Substitutions in a nanobody against a phage gp6-like head-tail connector protein

The target is the phage gp6-like head-tail connector protein from Aeromonadaceae.

Target sequence: MLLITVAEAKAQCRIEPDEVDEDALLTGLIEAAISHIQSDINKPLVAVGEEGQVLTPALKLAALLLIGHWYTNREAVVTGTIATTLPLAYESLIHPYREIVVG

Starting nanobody, numbered sequentially rather than by an antibody scheme: EVQLVESGGGVVQPGGSLRLSCAASGSIEEFLHAYWYRQAAGIERELIATILPSGDTWYVDSVKGRFTISRDNSENTMYLQMNSLRAEDTGLYYCAAAIYRGGRASDYWGQGTLVTVSS

Computed backbone of the complex, before any changes:
Amino acid sequence: MLLITVAEAKAQCRIEPDEVDEDALLTGLIEAAISHIQSDINKPLVAVGEEGQVLTPALKLAALLLIGHWYTNREAVVTGTIATTLPLAYESLIHPYREIVVG
Amino acid sequence: EVQLVESGGGVVQPGGSLRLSCAASGSIEEFLHAYWYRQAAGIERELIATILPSGDTWYVDSVKGRFTISRDNSENTMYLQMNSLRAEDTGLYYCAAAIYRGGRASDYWGQGTLVTVSS
């Protein structure tokens, strides 16, 4: 189950709601954004009522920023350079949710 | 070349209001998403508000209910309405935005506008 809908991703990317040609790309970007944030905070993202980190408004915003960033710069996505830069606000939104592992 | 220019800062008493503006100059195709940050003396810059291309907004808890981010895409301008100002809101306020231009989006910062809340 996607925690972010394709419709939400379309709004972020400024794609018309009834345009479906890029639905597969958007689905992949949603999955990539969720995976990126889970790795960054070291917690699974879950639905309300499940154990793990609920996708709060701040985390959802961070995911949408990633989706939009990668979509807009998608030649970099195609060449495998997705993680070379992150959206400006991403760090600020994610930082409170990071779980520090004592080494 | 794109520049973001803030205005509207000033000195105001506690409980007062200010409206900050952030205008993009230069040739841009559109704002994608936009932010306000603030920086008090001796503290790291803090993200306080965001507006997405959808129009959805997010605020840090300390300003939620008091500040409103908005934008006017036809004017390439965004705003921060600040109400019920408190002494702890004093600081340098920066706008920032992801701006689509030339087939890609990049983040830009403004220069900052000073807000002082004191009696």

All structures and binding effects described here are computed, not measured.

(1) The L32→E/Y35→R variant is predicted to leave the binder far less able to bind than the starting design, which remains the baseline. In CDR1, L32 only grazes target R14 and T72, whereas Y35 lies against target L65, L88 and A89. The variant cannot be placed reliably, but a charged arginine plausibly suits that nonpolar patch poorly.

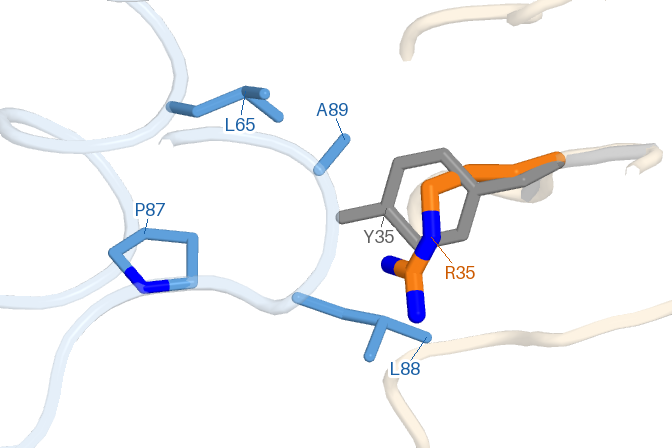
Y35→R overlaid on the earlier pose near target L65, L88 and A89, with the old side chain gray, the new one orange and target residues blue. Dashes in these pictures mark polar contacts in a single prediction; a bond that most other predictions lack is treated as absent in the text.

(2) H33→D/P53→A renders the binder more potent in the model and becomes the baseline. D33 keeps the histidine's contact with target L65 and adds a hydrogen bond to target Q12, which binder L52 and S54 now also engage. In CDR2, A53 gives up most of the proline's packing on target Q12 and R14. Pairing a carboxylate with the glutamine amide may outweigh that loss.

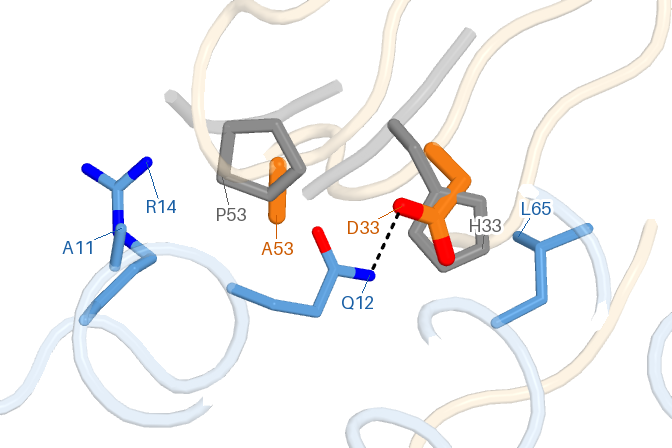
H33→D/P53→A with target A11, Q12, R14 and L65.

(3) In silico, the affinity of W58→M/D107→W declines sharply relative to the baseline. W58 in CDR2 covers target P57, A58, L61 and L93, while D107 in CDR3 touches target L88 and hydrogen-bonds to its backbone. No dependable pose emerges, and losing either the broad ring or the small polar group could be responsible.

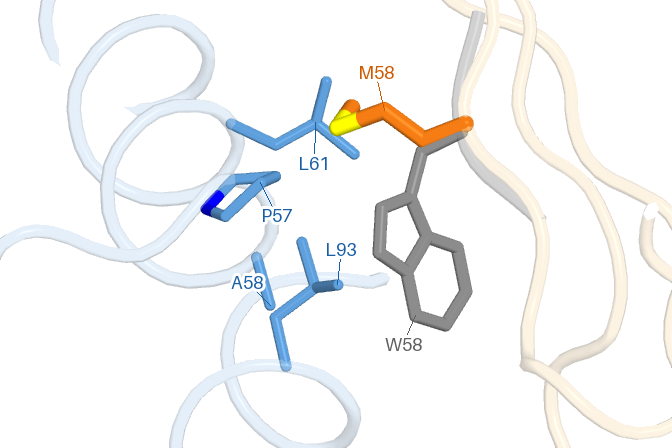
W58→M overlaid on the earlier pose beside target P57, A58, L61 and L93.

(4) Predicted affinity for A98→F/R104→L is improved, and both CDR3 substitutions are carried forward. A98 has no steady partner, but F98 reaches target H69 and T72. L104 rests against target N73, which the arginine only brushes. The aromatic ring probably fills unused space along the target helix, although either substitution may contribute.

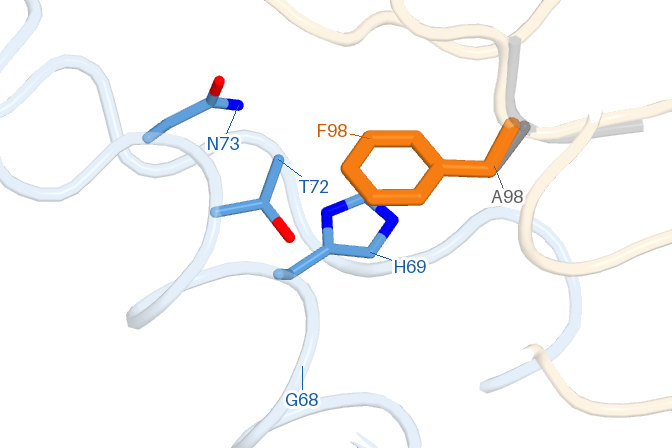
A98→F with target G68, H69, T72 and N73.

(5) The T50→Y/S54→V variant is expected to bind much less well than the new baseline. Y50 extends beyond the threonine's partner, target L61, to target L65 and A89, while binder D33 and Y35 lose target L65. V54 keeps target A11 but loses the backbone hydrogen bond with target Q12. The bulky tyrosine may displace neighbours that already cover this surface.

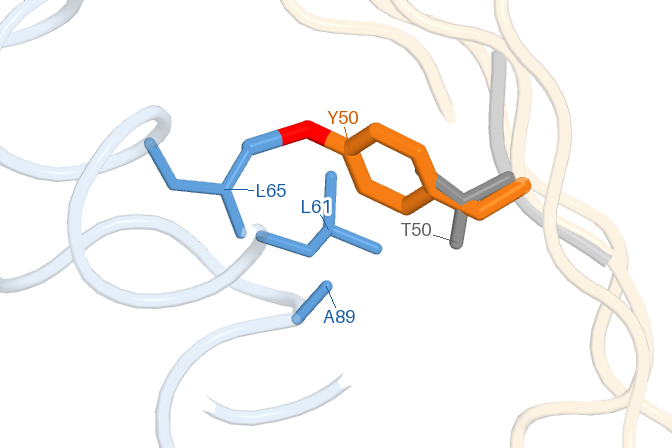
T50→Y with target L61, L65 and A89.

(6) Y35→V/A105→N makes the binder less potent in the prediction. Valine is too short to span target L65, L88 and A89, and only skims the last. N105 loses the alanine's backbone hydrogen bond to target N73, and the bond from binder D107 to target L88 also disappears. Both lost packing and a disturbed CDR3 may matter.

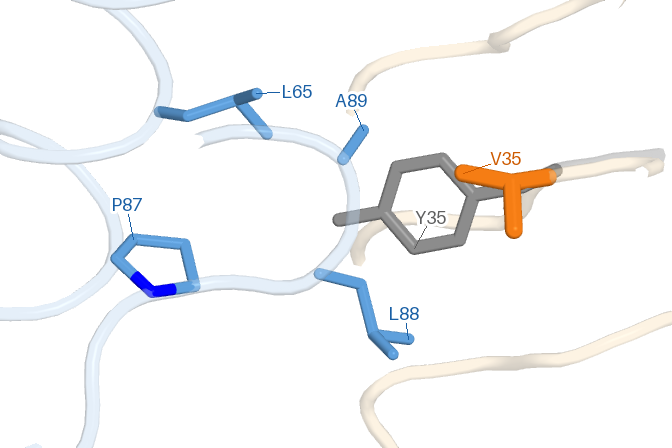
Y35→V with target L65, P87, L88 and A89.

(7) The computed affinity of S54→G/D107→G falls far below the baseline. G54 retains little of the serine's contact with target A11 and Q12, and G107 loses both the packing and the hydrogen bond at target L88. The pose shifts, and binder F98 leaves target T72. The glycines may also make both loops more mobile.

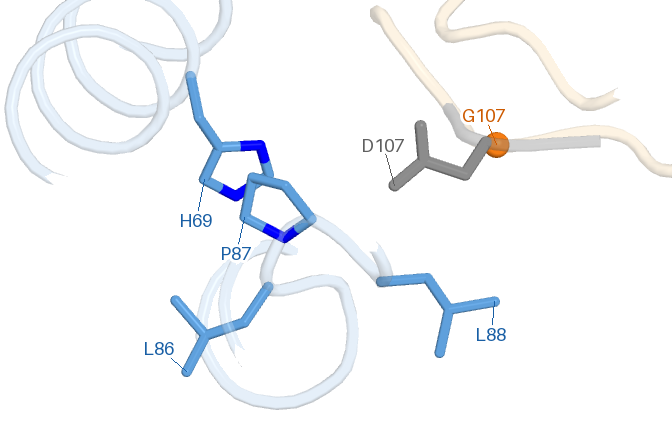
D107→G with target H69, L86, P87 and L88.

(8) Modelled affinity for E30→D/L104→R is essentially unaltered, and the baseline is kept. The shorter acid preserves the salt bridge to target R14, while R104 loosens the contact with target N73. This tolerance suggests that F98 supplies more of the gain in variant 4 than L104 does.

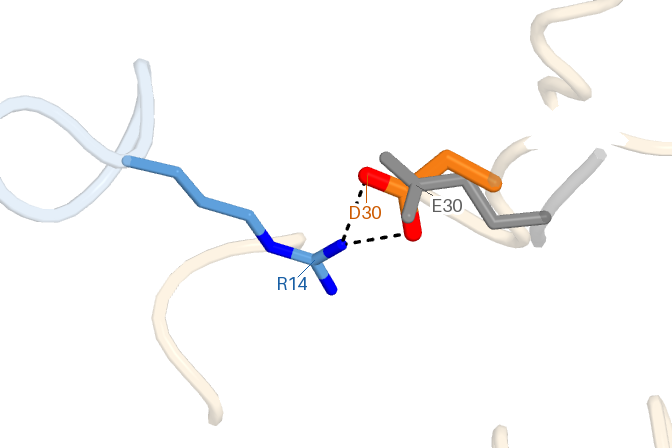
E30→D with target R14.

(9) The A53→P/L104→H variant is predicted to bind better and becomes the baseline. The restored proline sits against target Q12 and R14, although binder positions 53 and 54 lose their backbone hydrogen bonds to that glutamine. H104 exchanges target N73 for target I82, in a loop, and binder E30 regains packing on target R14. The new loop contact, a stiffer CDR2 or both could explain the gain.

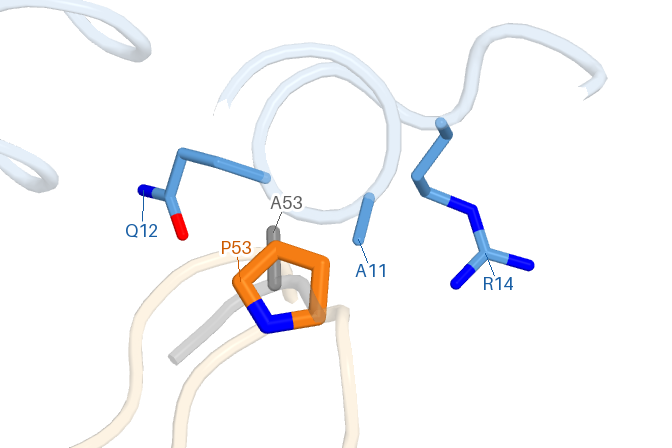
A53→P with target A11, Q12 and R14.

(10) Y35→V/P53→E renders the binder far less potent in the model. E53 keeps the proline's partners, adds target C13 and forms a salt bridge with target R14. However, V35 largely vacates target L65, L88 and A89, and binder W58 loses target P57 and A58. The added charge pair apparently cannot make up for the lost nonpolar packing.

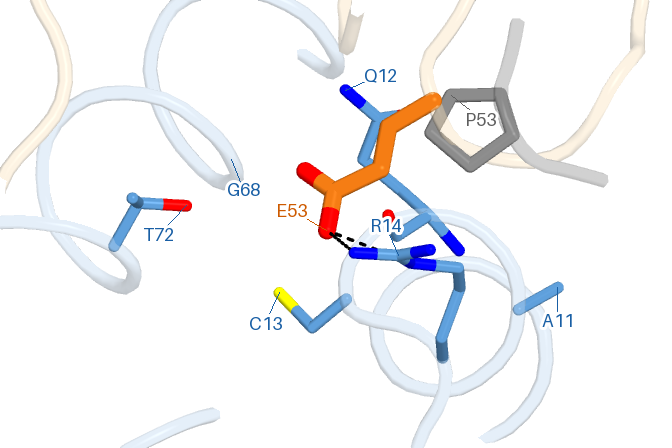
P53→E with nearby target residues, including Q12, C13 and R14.

(11) In silico, the affinity of S54→A/D107→M drops steeply from the baseline. S54 normally touches target A11, and D107 bonds to the backbone of target L88. The variant's pose is uncertain, but methionine cannot reproduce the aspartate's hydrogen bond, which is a plausible cost.

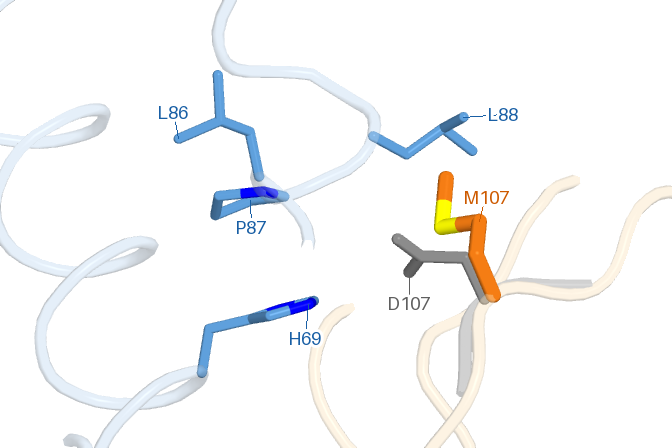
D107→M overlaid on the earlier pose near target H69, L86, P87 and L88.

(12) Predicted affinity for L32→V/D107→T is severely compromised. Binder position 32 is marginal to the interface with either side chain. T107 still touches target L88 but makes no bond to its backbone, and binder H104 loses target I82. Packing alone therefore seems insufficient at position 107, though an effect of V32 on CDR1 shape is not excluded.

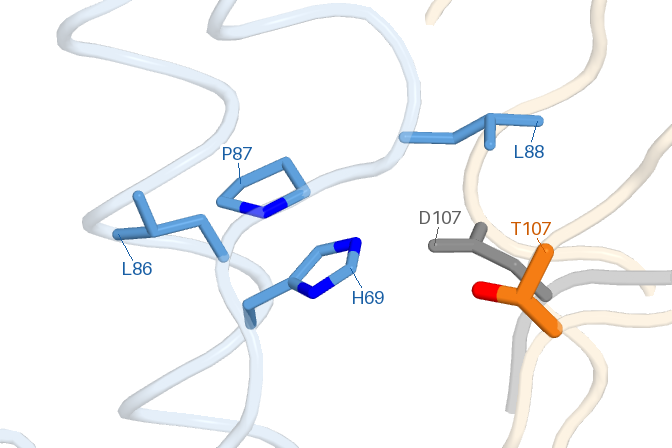
D107→T with target H69, L86, P87 and L88.

(13) The W58→I/A105→S variant is expected to be much less able to bind. In the baseline, W58 spans target P57, A58, L61 and L93, and A105 makes a backbone hydrogen bond to target N73. Without a trustworthy pose the new contacts are unknown, but isoleucine probably cannot replace the flat indole surface.

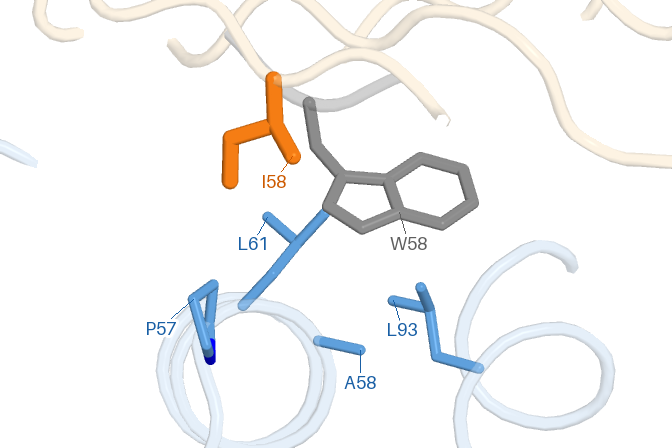
W58→I with target P57, A58, L61 and L93.

(14) D33→L/D107→Y greatly lowers the binder's computed potency. It removes the aspartates that hydrogen-bond to target Q12 and the backbone of target L88, and no reliable binding arrangement results. Leucine offers no polar group and tyrosine is much larger than aspartate, so either could be at fault.

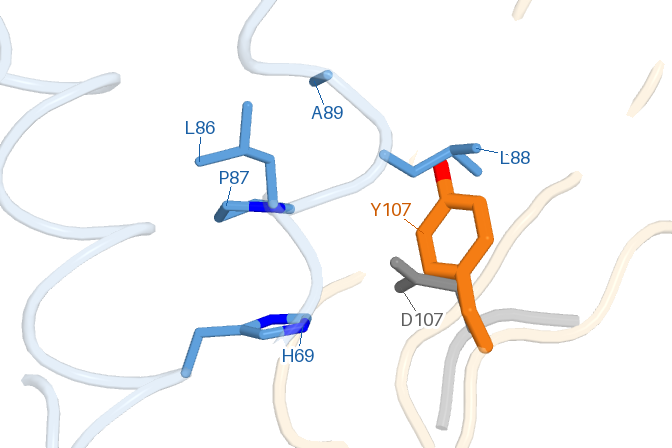
D107→Y overlaid on the earlier pose near target H69 and L86 to A89.

(15) The modelled affinity of W58→L/F98→A declines relative to the baseline. L58 holds target P57, A58 and L61 but no longer reaches target L93, and A98 loses target H69 and T72. Leucine appears to be a partial replacement for tryptophan, and the result is consistent with a useful role for F98.

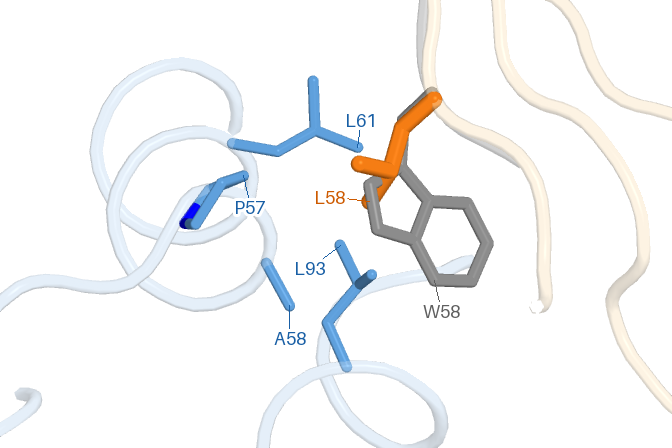
W58→L with target P57, A58, L61 and L93.

(16) Predicted affinity for S54→R/A105→G is compromised. The direct contacts do not explain this, since R54 still touches target A11 and G105 keeps the backbone bond to target N73. The cost may be indirect: binder W58 loses target P57, and binder D107 loses its hydrogen bond to target L88.

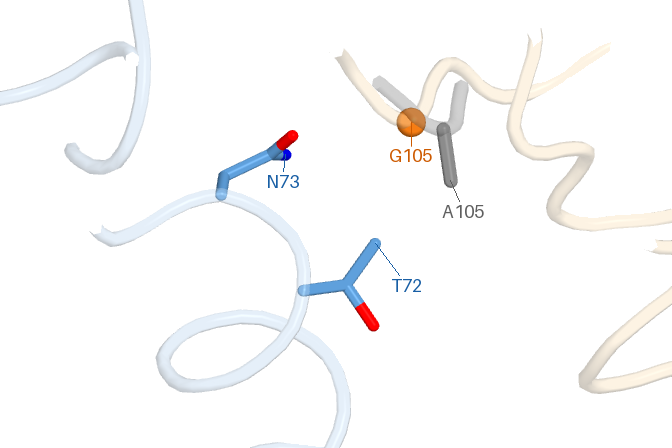
A105→G with target T72 and N73.

(17) The Y35→N/Y100→G variant is predicted to bind less well. Small, polar N35 leaves target L65 and L88 and scarcely reaches target A89, while G100 gives up target T72. Binder H104 also loses target I82, and D107 its bond to target L88. Removing the rings seems to loosen neighbouring contacts as well.

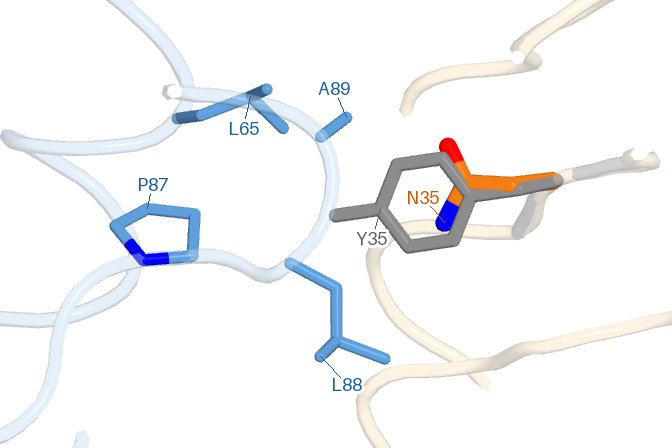
Y35→N with target L65, P87, L88 and A89.

(18) F98→E/Y100→W renders the binder far less potent in silico. E98 trades packing on target H69 and T72 for a hydrogen bond to the histidine, while W100 keeps target T72. Binder H104 loses target I82, and binder A105 its bond to target N73. Burying a charge or accommodating a larger ring may unsettle CDR3.

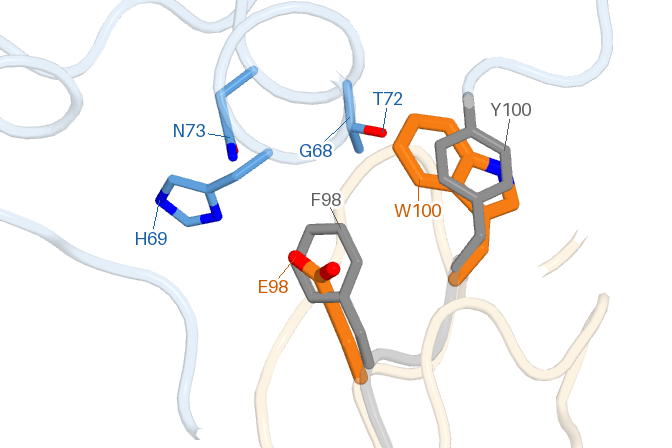
F98→E/Y100→W with target G68, H69, T72 and N73.

The best design overall is variant 9. It differs from the start by H33→D/A98→F/R104→H and is predicted to bind far better, with a confidently modelled interface.

Final sequence: EVQLVESGGGVVQPGGSLRLSCAASGSIEEFLDAYWYRQAAGIERELIATILPSGDTWYVDSVKGRFTISRDNSENTMYLQMNSLRAEDTGLYYCAAFIYRGGHASDYWGQGTLVTVSS

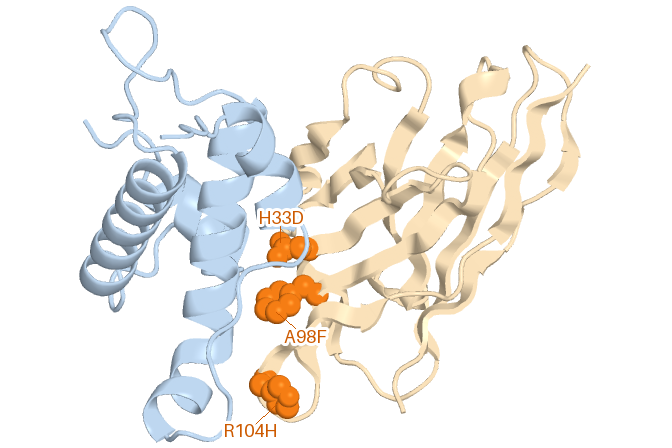
The final complex, with the target pale blue, the binder pale orange and side chains that differ from the start as orange spheres.

The predictions favor a binder that covers this target's nonpolar surfaces with aromatic side chains: Y35 on target L65, L88 and A89, W58 on target P57, A58, L61 and L93, and F98 on target H69 and T72, with Y100 alongside. Binder framework residues Y37, L47 and W109 extend the packing around target L88 to L93.

They also favor well-placed acids: D107 for the backbone of target L88, D33 for target Q12, and either glutamate or aspartate at binder position 30 for target R14. The best design adds P53 against target Q12 and R14 and H104 against target I82, and keeps small side chains at binder positions 50, 54 and 105.

The predictions weigh most consistently against replacing D107, Y35 or W58, and also suggest avoiding bulk at binder position 50 and an acid at 98. Because every variant carries paired substitutions, these single-position preferences are inferences, firmest where different pairings agree.